# Mutating a minibinder against a Streptomyces DUF5753 protein

The target was a DUF5753 domain-containing protein from Streptomyces, and the sequence used may represent just one domain. Its binding site centered on two largely hydrophobic strands, bordered by helices and loops carrying several charged residues.

Target sequence: MRVLVRVRVKLHVILGEAALRYPVGGAEVMREQYARIEELSDRGHIIIQVLPFRRSYRSTNDFAILDFGNELPPRVQADSPWGSVSTSDKPREVDRFKRRFDAMAASALPPEDTPDFLHRLEREL

Starting binder, 65 residues: MTAEEARRLLAEDAAFLLAARRRRGVSVHIAPDASDDDDHDVEDVAEVLRALRRFLRGEPDREAN

Structure prediction before any mutation:
């Protein structure tokens, strides 16, 4: 039996304003969901940024970059036109998505502004 | 948990997040954490990914139990 090594990761999330505004229930449901996102954003290894309409970065697909450092090659998962998630670990493709993510993060509001943005959306309910 | 197991678990939750088609506009980067903190848990990241998926699907955040 092998001793398990604790894997240490952090999560960086960029949420578009459109995703935050889409009504998925009544006002009380939306209020609860905004409060939950704010709560999650307070965790030390979790970064949540909002990309508001005014600062839109053009992106046609959502994606996830999975990078576990030197232990595994990094991998990207993205939506496909066929409704499934496609995956690539080709270095050039992963690097392209990393650069896109970095550009989106630079254009988004600073992470410390996320709570105020969510509070403004909540007041608009 | 090995790095391979952690990636498999988080990749599954990330894929479910991306497949939440009612809302678009989420991108995520899971990266190694070089901080001194001892107790960053893959499970914390998985919990956040699942919470975001529930948000994108319009499901109640209240996890019964």
């Amino acid at each position: 039996m092998r001793v398990l090594v604790r894997v240490r990761v952090k999560l960086h999330v960029i949420l578009g304003e459109a995703a935050l505004r889409y009504p998925v229930g009544g006002a009380e449901v939306m209020r609860e969901q905004y409060a939950r996102i704010e709560e999650l954003s307070d965790r030390g290894h979790i970064i949540i940024q909002v990309l508001p309409f005014r600062r839109s970065y053009r992106s046609t697909n959502d994606f996830a970059i999975l990078d576990f450092g030197n232990e595994l090659p990094p991998r990207v998962q993205a939506d496909s036109p066929w409704g499934s998630v496609s995956t690539s670990d080709k270095p050039r493709e992963v690097d392209r998505f990393k650069r896109r993510f970095d550009a989106m993060a630079a254009s988004a509001l600073p992470p410390e502004d996320t709570p105020d943005f969510l509070h403004r959306l909540e007041r608009e309910l | 948990m090995t790095a391979e197991e952690a990636r498999r678990l988080l990749a599954e939750d990330a894929a479910f997040l991306l497949a939440a088609r009612r809302r678009r506009g989420v991108s995520v980067h899971i990266a190694p954490d070089a901080s001194d903190d001892d107790d960053h848990d893959v499970e914390d990241v998985a919990e956040v990914l699942r919470a975001l998926r529930r948000f994108l699907r319009g499901e109640p955040d209240r996890e019964a139990n």

All structures and binding outcomes here came from computation, not from experiments.

The binder laid its own strand between the target's two, hydrogen bonding to both backbones. Its first helix rested against target Phe68 and Leu72, while its second covered a patch around target Leu11, Ile37 and Leu40. Every mutation below was in the binder, and each mutant was built from and compared with the running best, initially the starting design.

## Leu18Tyr/Ile30Thr

Leu18, in the first helix, touched target Asp62, Phe63, Gln77 and Val85. Ile30, in the strand, lay against target Val9, Leu11 and Leu66.

Predicted binding was weaker. Tyr18 added contacts with target Ala78 and Asp79 and hydrogen bonds to the target backbone. Thr30 preserved the strand pairing but lost target Val9 and Leu11. A small polar residue may have suited that greasy patch poorly, although neither mutation was tested alone.

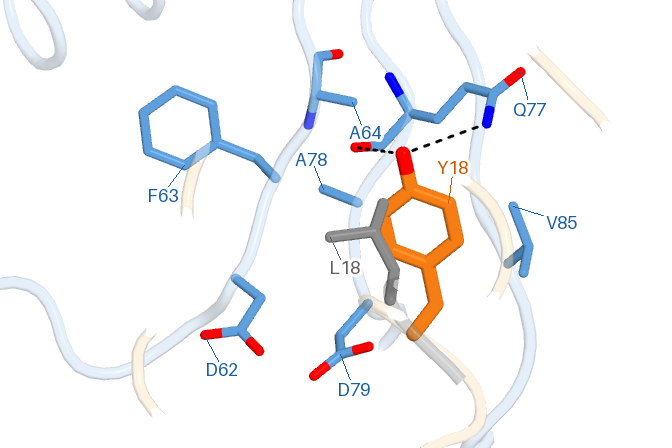
Leu18Tyr near target Asp62, Phe63 and Gln77, with the old side chain gray, the new one orange and target residues blue. In every panel, a dashed line is a polar contact in that particular model; some don't hold up in repeat predictions, and the text doesn't count them.

## Ala11Glu

Ala11, in the first helix, touched target Leu66 and hydrogen bonded through its backbone to target Gln77.

The mutation left predicted binding about the same. Glu11 kept both contacts and formed a salt bridge with target Arg75. The cost of pulling water away from the charges may have offset their attraction.

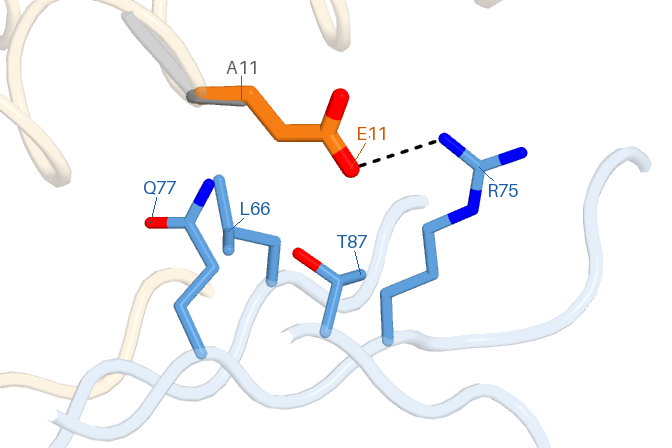
Ala11Glu with target Leu66, Arg75 and Gln77.

## Arg7Asn/Asp39Ala

Arg7, in the first helix, lay against target Phe68, Leu72 and the like-charged Arg75, and hydrogen bonded to the backbone of target Pro73. Loop residue Asp39 only grazed target Arg6.

Little changed in predicted binding. Asn7 retained target Phe68 and Leu72, while Ala39 brushed target Arg8. Relief from charge repulsion may have been balanced by the lost contacts.

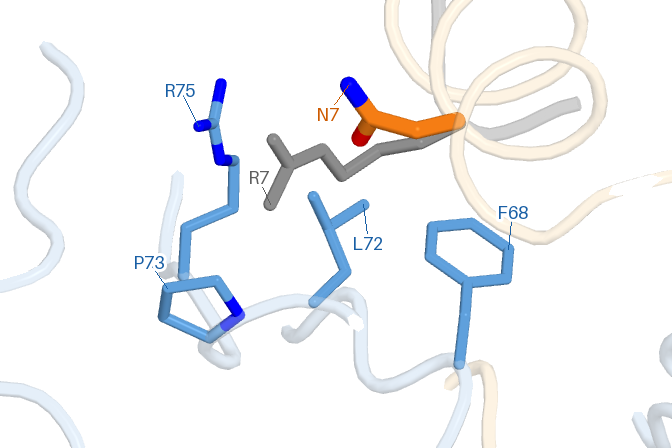
Arg7Asn with target Phe68, Leu72, Pro73 and Arg75.

## Asp37Glu

Asp37 sat in the loop after the binder's strand and had no lasting contact with the target.

This mutant was predicted to bind about as well as the running best. The longer Glu37 just reached target Arg8, probably too loosely to matter.

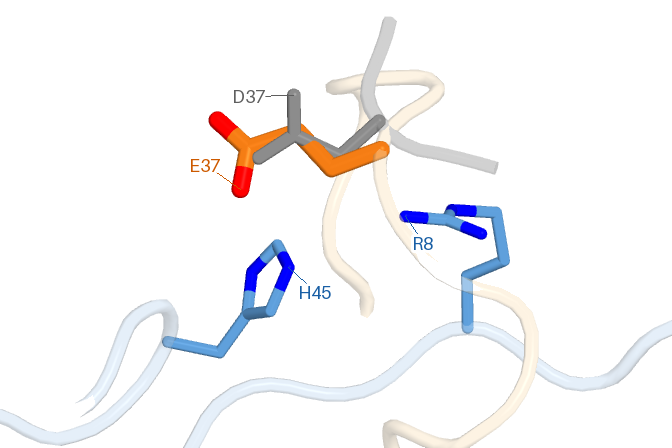
Asp37Glu with target Arg8 and His45.

## Arg7Gln/Leu18Arg/Val28Pro

Arg7 and Leu18 held the first helix against target residues including Phe68 and Phe63, respectively. Val28, mid-strand, touched target Leu11, Val13 and Ala64 and paired with the backbone of target Phe63 and Ile65.

Together, the mutations weakened predicted binding. Gln7 made no stable contact, Arg18 kept only target Val85, and Pro28 lost target Leu11, Val13 and the bond to Phe63. Proline lacks the amide hydrogen used in strand pairing, making it a plausible cause, though the helix losses may also have mattered.

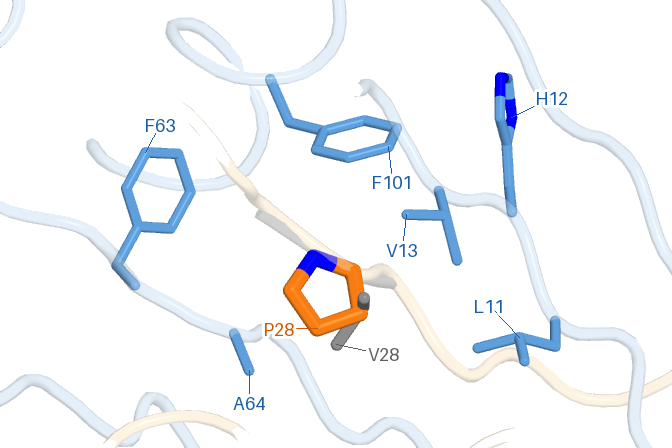
Val28Pro with target Leu11, Val13, Phe63 and Ala64.

## Arg7Tyr

An aromatic ring replaced Arg7, which had rested beside target Phe68, Leu72 and Arg75.

Predicted binding held roughly steady. Tyr7 touched those residues and target Leu66, but the hydrogen bond to target Pro73 disappeared. Binder Ala6 and Ala11 also lost hydrophobic contacts, suggesting that the ring traded one set of interactions for another.

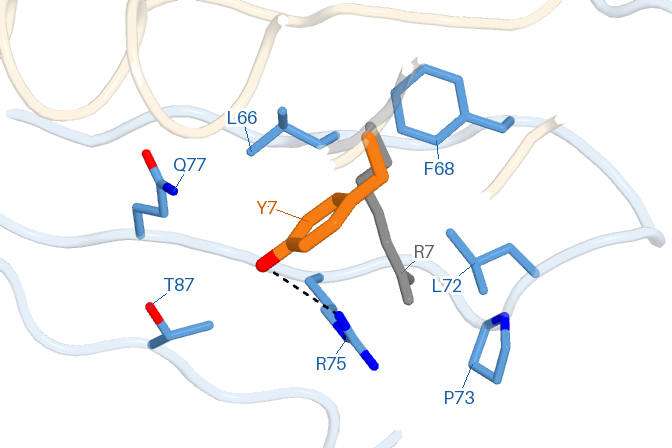
Arg7Tyr with target Leu66, Phe68, Leu72 and Arg75.

## Asp33Glu

Just past the strand, Asp33 paired with the backbone of target Arg8 and touched target Arg8, Val9 and Lys10.

There was no clear shift in predicted binding. Glu33 lost target Lys10 but kept the charge and the backbone bond, which may have mattered more than side-chain length.

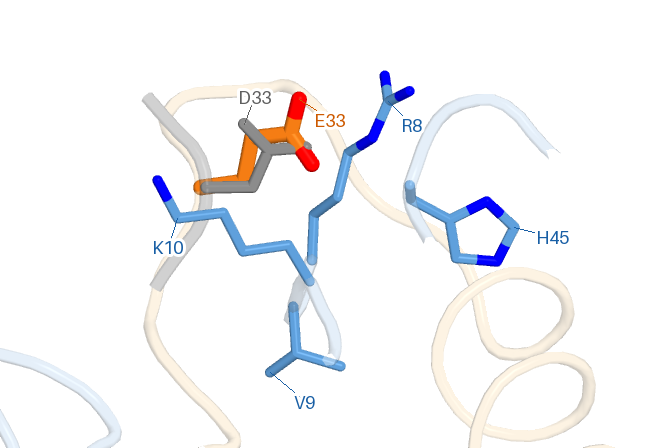
Asp33Glu with target Arg8, Val9 and Lys10.

## Arg24Leu/His40Gly

Arg24, in the loop before the strand, formed a salt bridge with target Asp79. His40, in the loop after it, touched and hydrogen bonded to target His45.

Predicted binding was stronger, and this mutant became the running best. Leu24 nestled against target Ala18, Ala19 and Tyr22, with a backbone bond to Ala19, while binder Arg22 took over the salt bridge. Gly40 formed a backbone bond with target Val9, perhaps permitted by glycine's flexibility. The new hydrophobic contact and the extra backbone pairing could each have contributed.

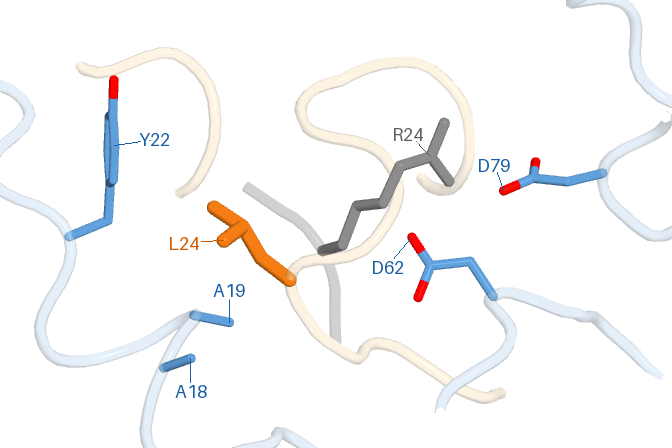
Arg24Leu with target Ala18, Ala19, Tyr22 and Asp79.

## Arg7Glu/His29Gln

Arg7 still sat beside target Phe68, Leu72 and Arg75. His29, in the strand, touched target Ile65 and Phe101 and paired with the backbone of target His12.

The pair gave weaker predicted binding. Despite carrying the opposite charge to target Arg75, Glu7 found no lasting partner, and Gln29 lost target Ile65. Reduced hydrophobic contact at either position could have been responsible.

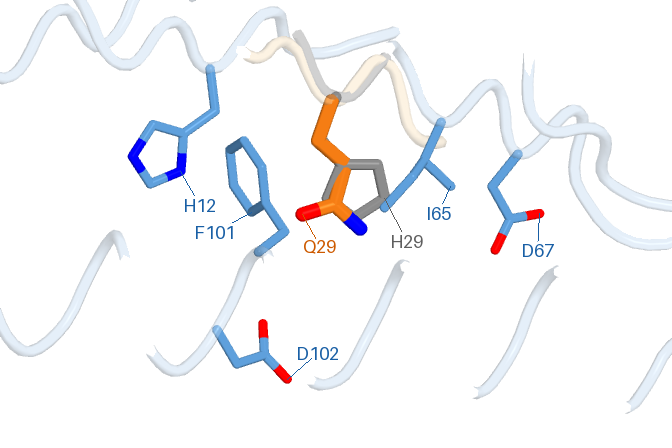
His29Gln with target His12, Ile65 and Phe101.

## Arg7Gln

This time glutamine was the only change, replacing the arginine that touched target Phe68, Leu72 and Arg75 and bonded to target Pro73.

Predicted binding strengthened, and Gln7 was carried forward. It kept target Phe68 and Leu72 without placing a positive charge beside Arg75. Charge relief alone seemed insufficient, since asparagine and tyrosine had brought no gain, albeit in the starting design. Glutamine's size may have fitted better, and binder Arg21 also gained contacts with target Tyr22 and Val24.

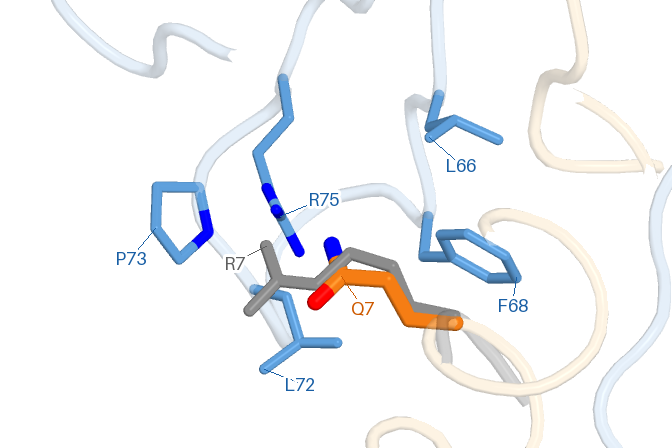
Arg7Gln with target Phe68, Leu72 and Arg75.

## His29Met

The ring of His29 lay against target Ile65 and Phe101, while its backbone paired with target His12.

The swap made little difference to predicted binding and was not kept. Met29 reproduced those contacts, suggesting that a flexible hydrophobic chain could stand in for the ring.

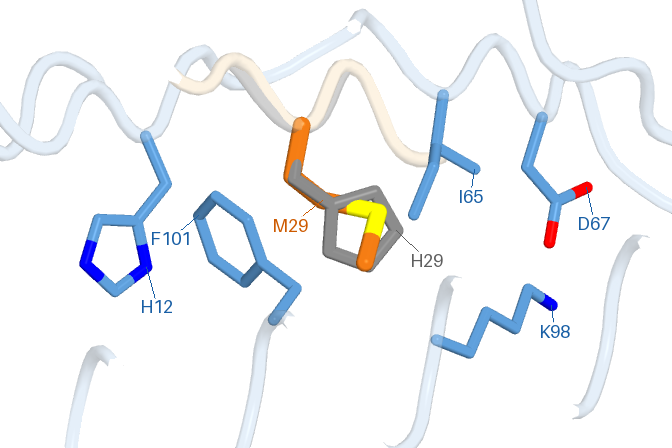
His29Met with target His12, Ile65 and Phe101.

## His29Met/Asp44Ser/Asp61Ala

The same strand mutation returned alongside the removal of two acids. Asp44, in the second helix, formed a salt bridge with target Arg43 and a hydrogen bond with target His45. Asp61, in the tail, formed a salt bridge with target Arg36.

Stronger predicted binding made this the running best. Both salt bridges were gone, but Ser44 still bonded to target His45. Ala61 settled against target Glu32, Gln33 and Arg36, its backbone bonding to Glu32, an acid that aspartate might have repelled. Met29 kept the old contacts and had been neutral alone, so the gain probably involved one or both of the other mutations.

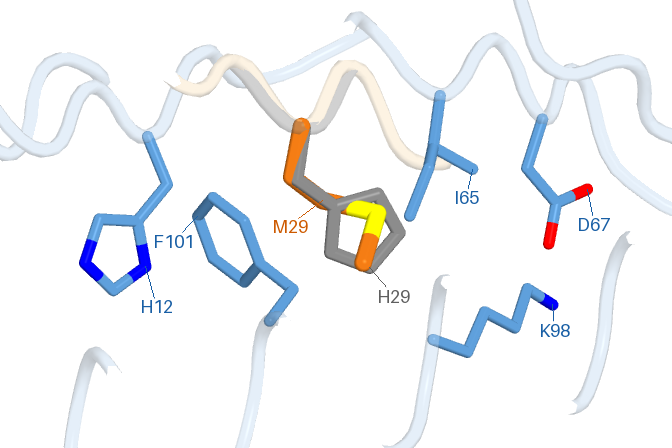
His29Met with target His12, Ile65, Lys98 and Phe101.

## Val26Pro/Met29Leu/Leu52Asn

Val26, opening the strand, touched target Leu15 and bonded through its backbone to target Asp62 and Phe63. Met29 met target Ile65 and Phe101, and Leu52, in the second helix, met target Val13 and Ile37.

Predicted binding was far weaker. The binder could not be placed reliably on the target, leaving no new contacts to interpret. Proline may have disrupted strand pairing, and asparagine may have been too polar for its patch, but the separate effects were unknown.

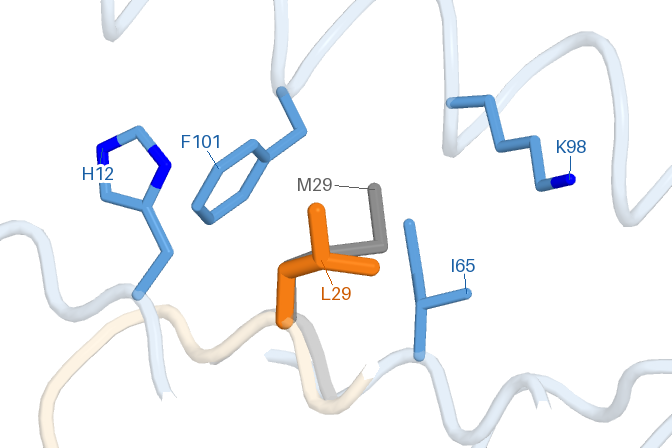
Met29Leu with target His12, Ile65 and Phe101.

## Ala15Arg/Ser27Pro

Ala15, in the first helix, only skimmed target Gln77. Ser27, in the strand, paired with target Ile14 and touched target Phe63, Phe101 and Met104.

The result was much weaker predicted binding. Arg15 reached target Val85, and Pro27 kept serine's contacts. However, binder Val26 lost its backbone bond to target Phe63, as did binder Arg23 to target Asp62. Proline may have distorted the neighboring backbone.

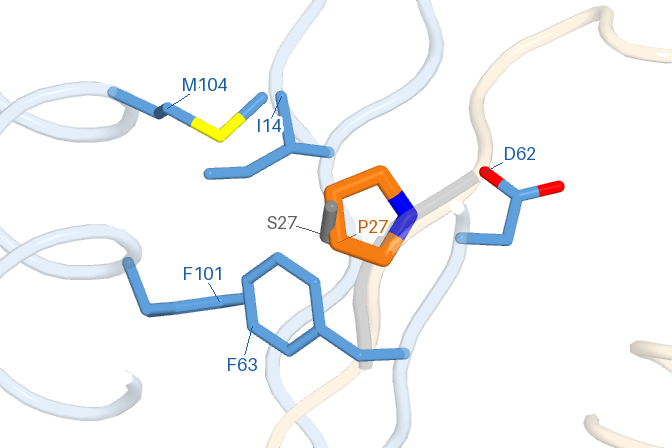
Ser27Pro with target Ile14, Phe63, Phe101 and Met104.

## Val48Ile/Leu52Ile/Arg54Ile

All three positions lay in the second helix. Val48 touched target Leu11, Leu40 and Ile46, Leu52 touched target Val13 and Ile37, and Arg54 grazed target Gln33.

Predicted binding weakened sharply. Ile48 kept valine's partners, Ile52 exchanged leucine's for target Leu40, and Ile54 made no persistent contact. Isoleucine branches close to the backbone, so these swaps may have changed how the helix fitted, though none could be singled out.

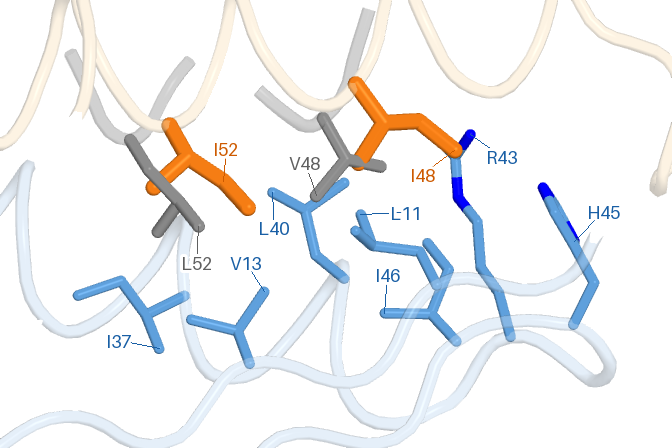
Val48Ile/Leu52Ile with target Leu11, Val13, Ile37, Leu40 and Ile46.

## Gly58Leu/Pro60Lys

In the tail, Gly58 lightly brushed target Val24, Gly25 and Val29, while the backbone of Pro60 hydrogen bonded to target Gln33.

This mutant was predicted to bind far more weakly. Leu58 touched target Val24, but Lys60 lost its hold, and binder Arg21 lost target Tyr22 and Val24. Glycine and proline have unusual backbone preferences and may have shaped a turn that fitted this surface.

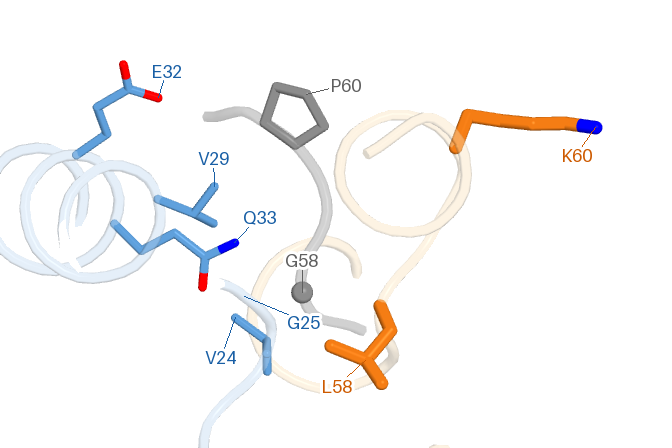
Gly58Leu/Pro60Lys with target Val24, Gly25, Val29 and Gln33.

## Ala15Arg

Ala15, with its faint contact to target Gln77, was now mutated alone.

Predicted binding was essentially unchanged, and the running best stayed. Arg15 touched target Val85 and bonded through its backbone to target Gln77, without evident benefit. Its tolerance here pointed to proline as the likely problem in Ala15Arg/Ser27Pro.

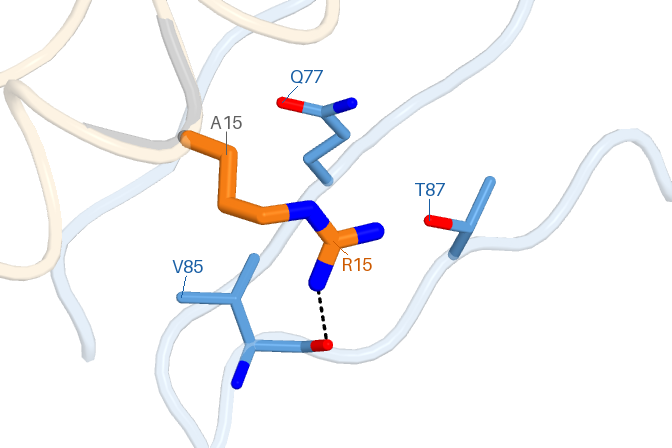
Ala15Arg with target Gln77, Val85 and Thr87.

## The final design

The overall best carried Arg7Gln/Arg24Leu/His29Met/His40Gly/Asp44Ser/Asp61Ala. Its predicted binding was far stronger than the starting design's, and its interface was modelled with confidence.

Final sequence: MTAEEAQRLLAEDAAFLLAARRRLGVSVMIAPDASDDDDGDVESVAEVLRALRRFLRGEPAREAN

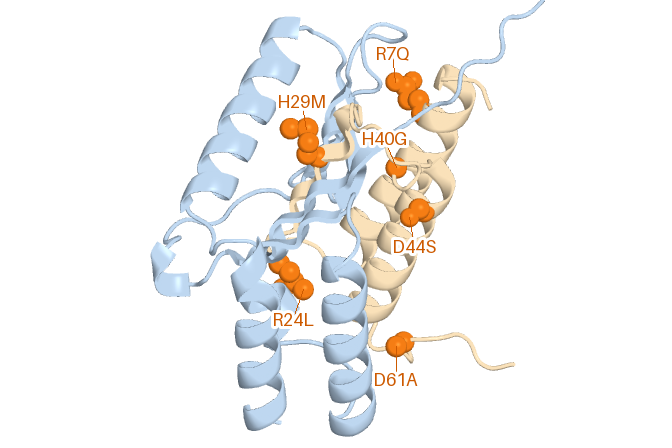
The final complex, with the target pale blue, the binder pale orange and side chains that differ from the start as orange spheres.

## What this target wants from a binder

The predictions favored an intact binder strand across positions 26 to 32, paired with the target backbone on both sides. Hydrophobic Val26, Val28 and Ile30 covered the target's strands, and either histidine or methionine at position 29 suited target Ile65 and Phe101. Every mutant with proline at 26, 27 or 28 had weaker predicted binding, although each carried other mutations too.

In the second helix, binder Val45, Val48, Leu49, Leu52 and Phe55 supplied a hydrophobic face where shape seemed to matter. At binder position 7, neutral glutamine did best beside target Phe68, Leu72 and Arg75.

Around this core, the predictions favored hydrophobic Leu24 together with Gly40 in the binder, and small, uncharged Ser44 together with Ala61. They argued against replacing binder Gly58 and Pro60 together, and against combinations that put polar residues at 30 or 52. Salt bridges were a poor guide: adding one to target Arg75 changed little, whereas gains in predicted binding came with preserved strand pairing, close hydrophobic contact and new hydrogen bonds involving the backbone.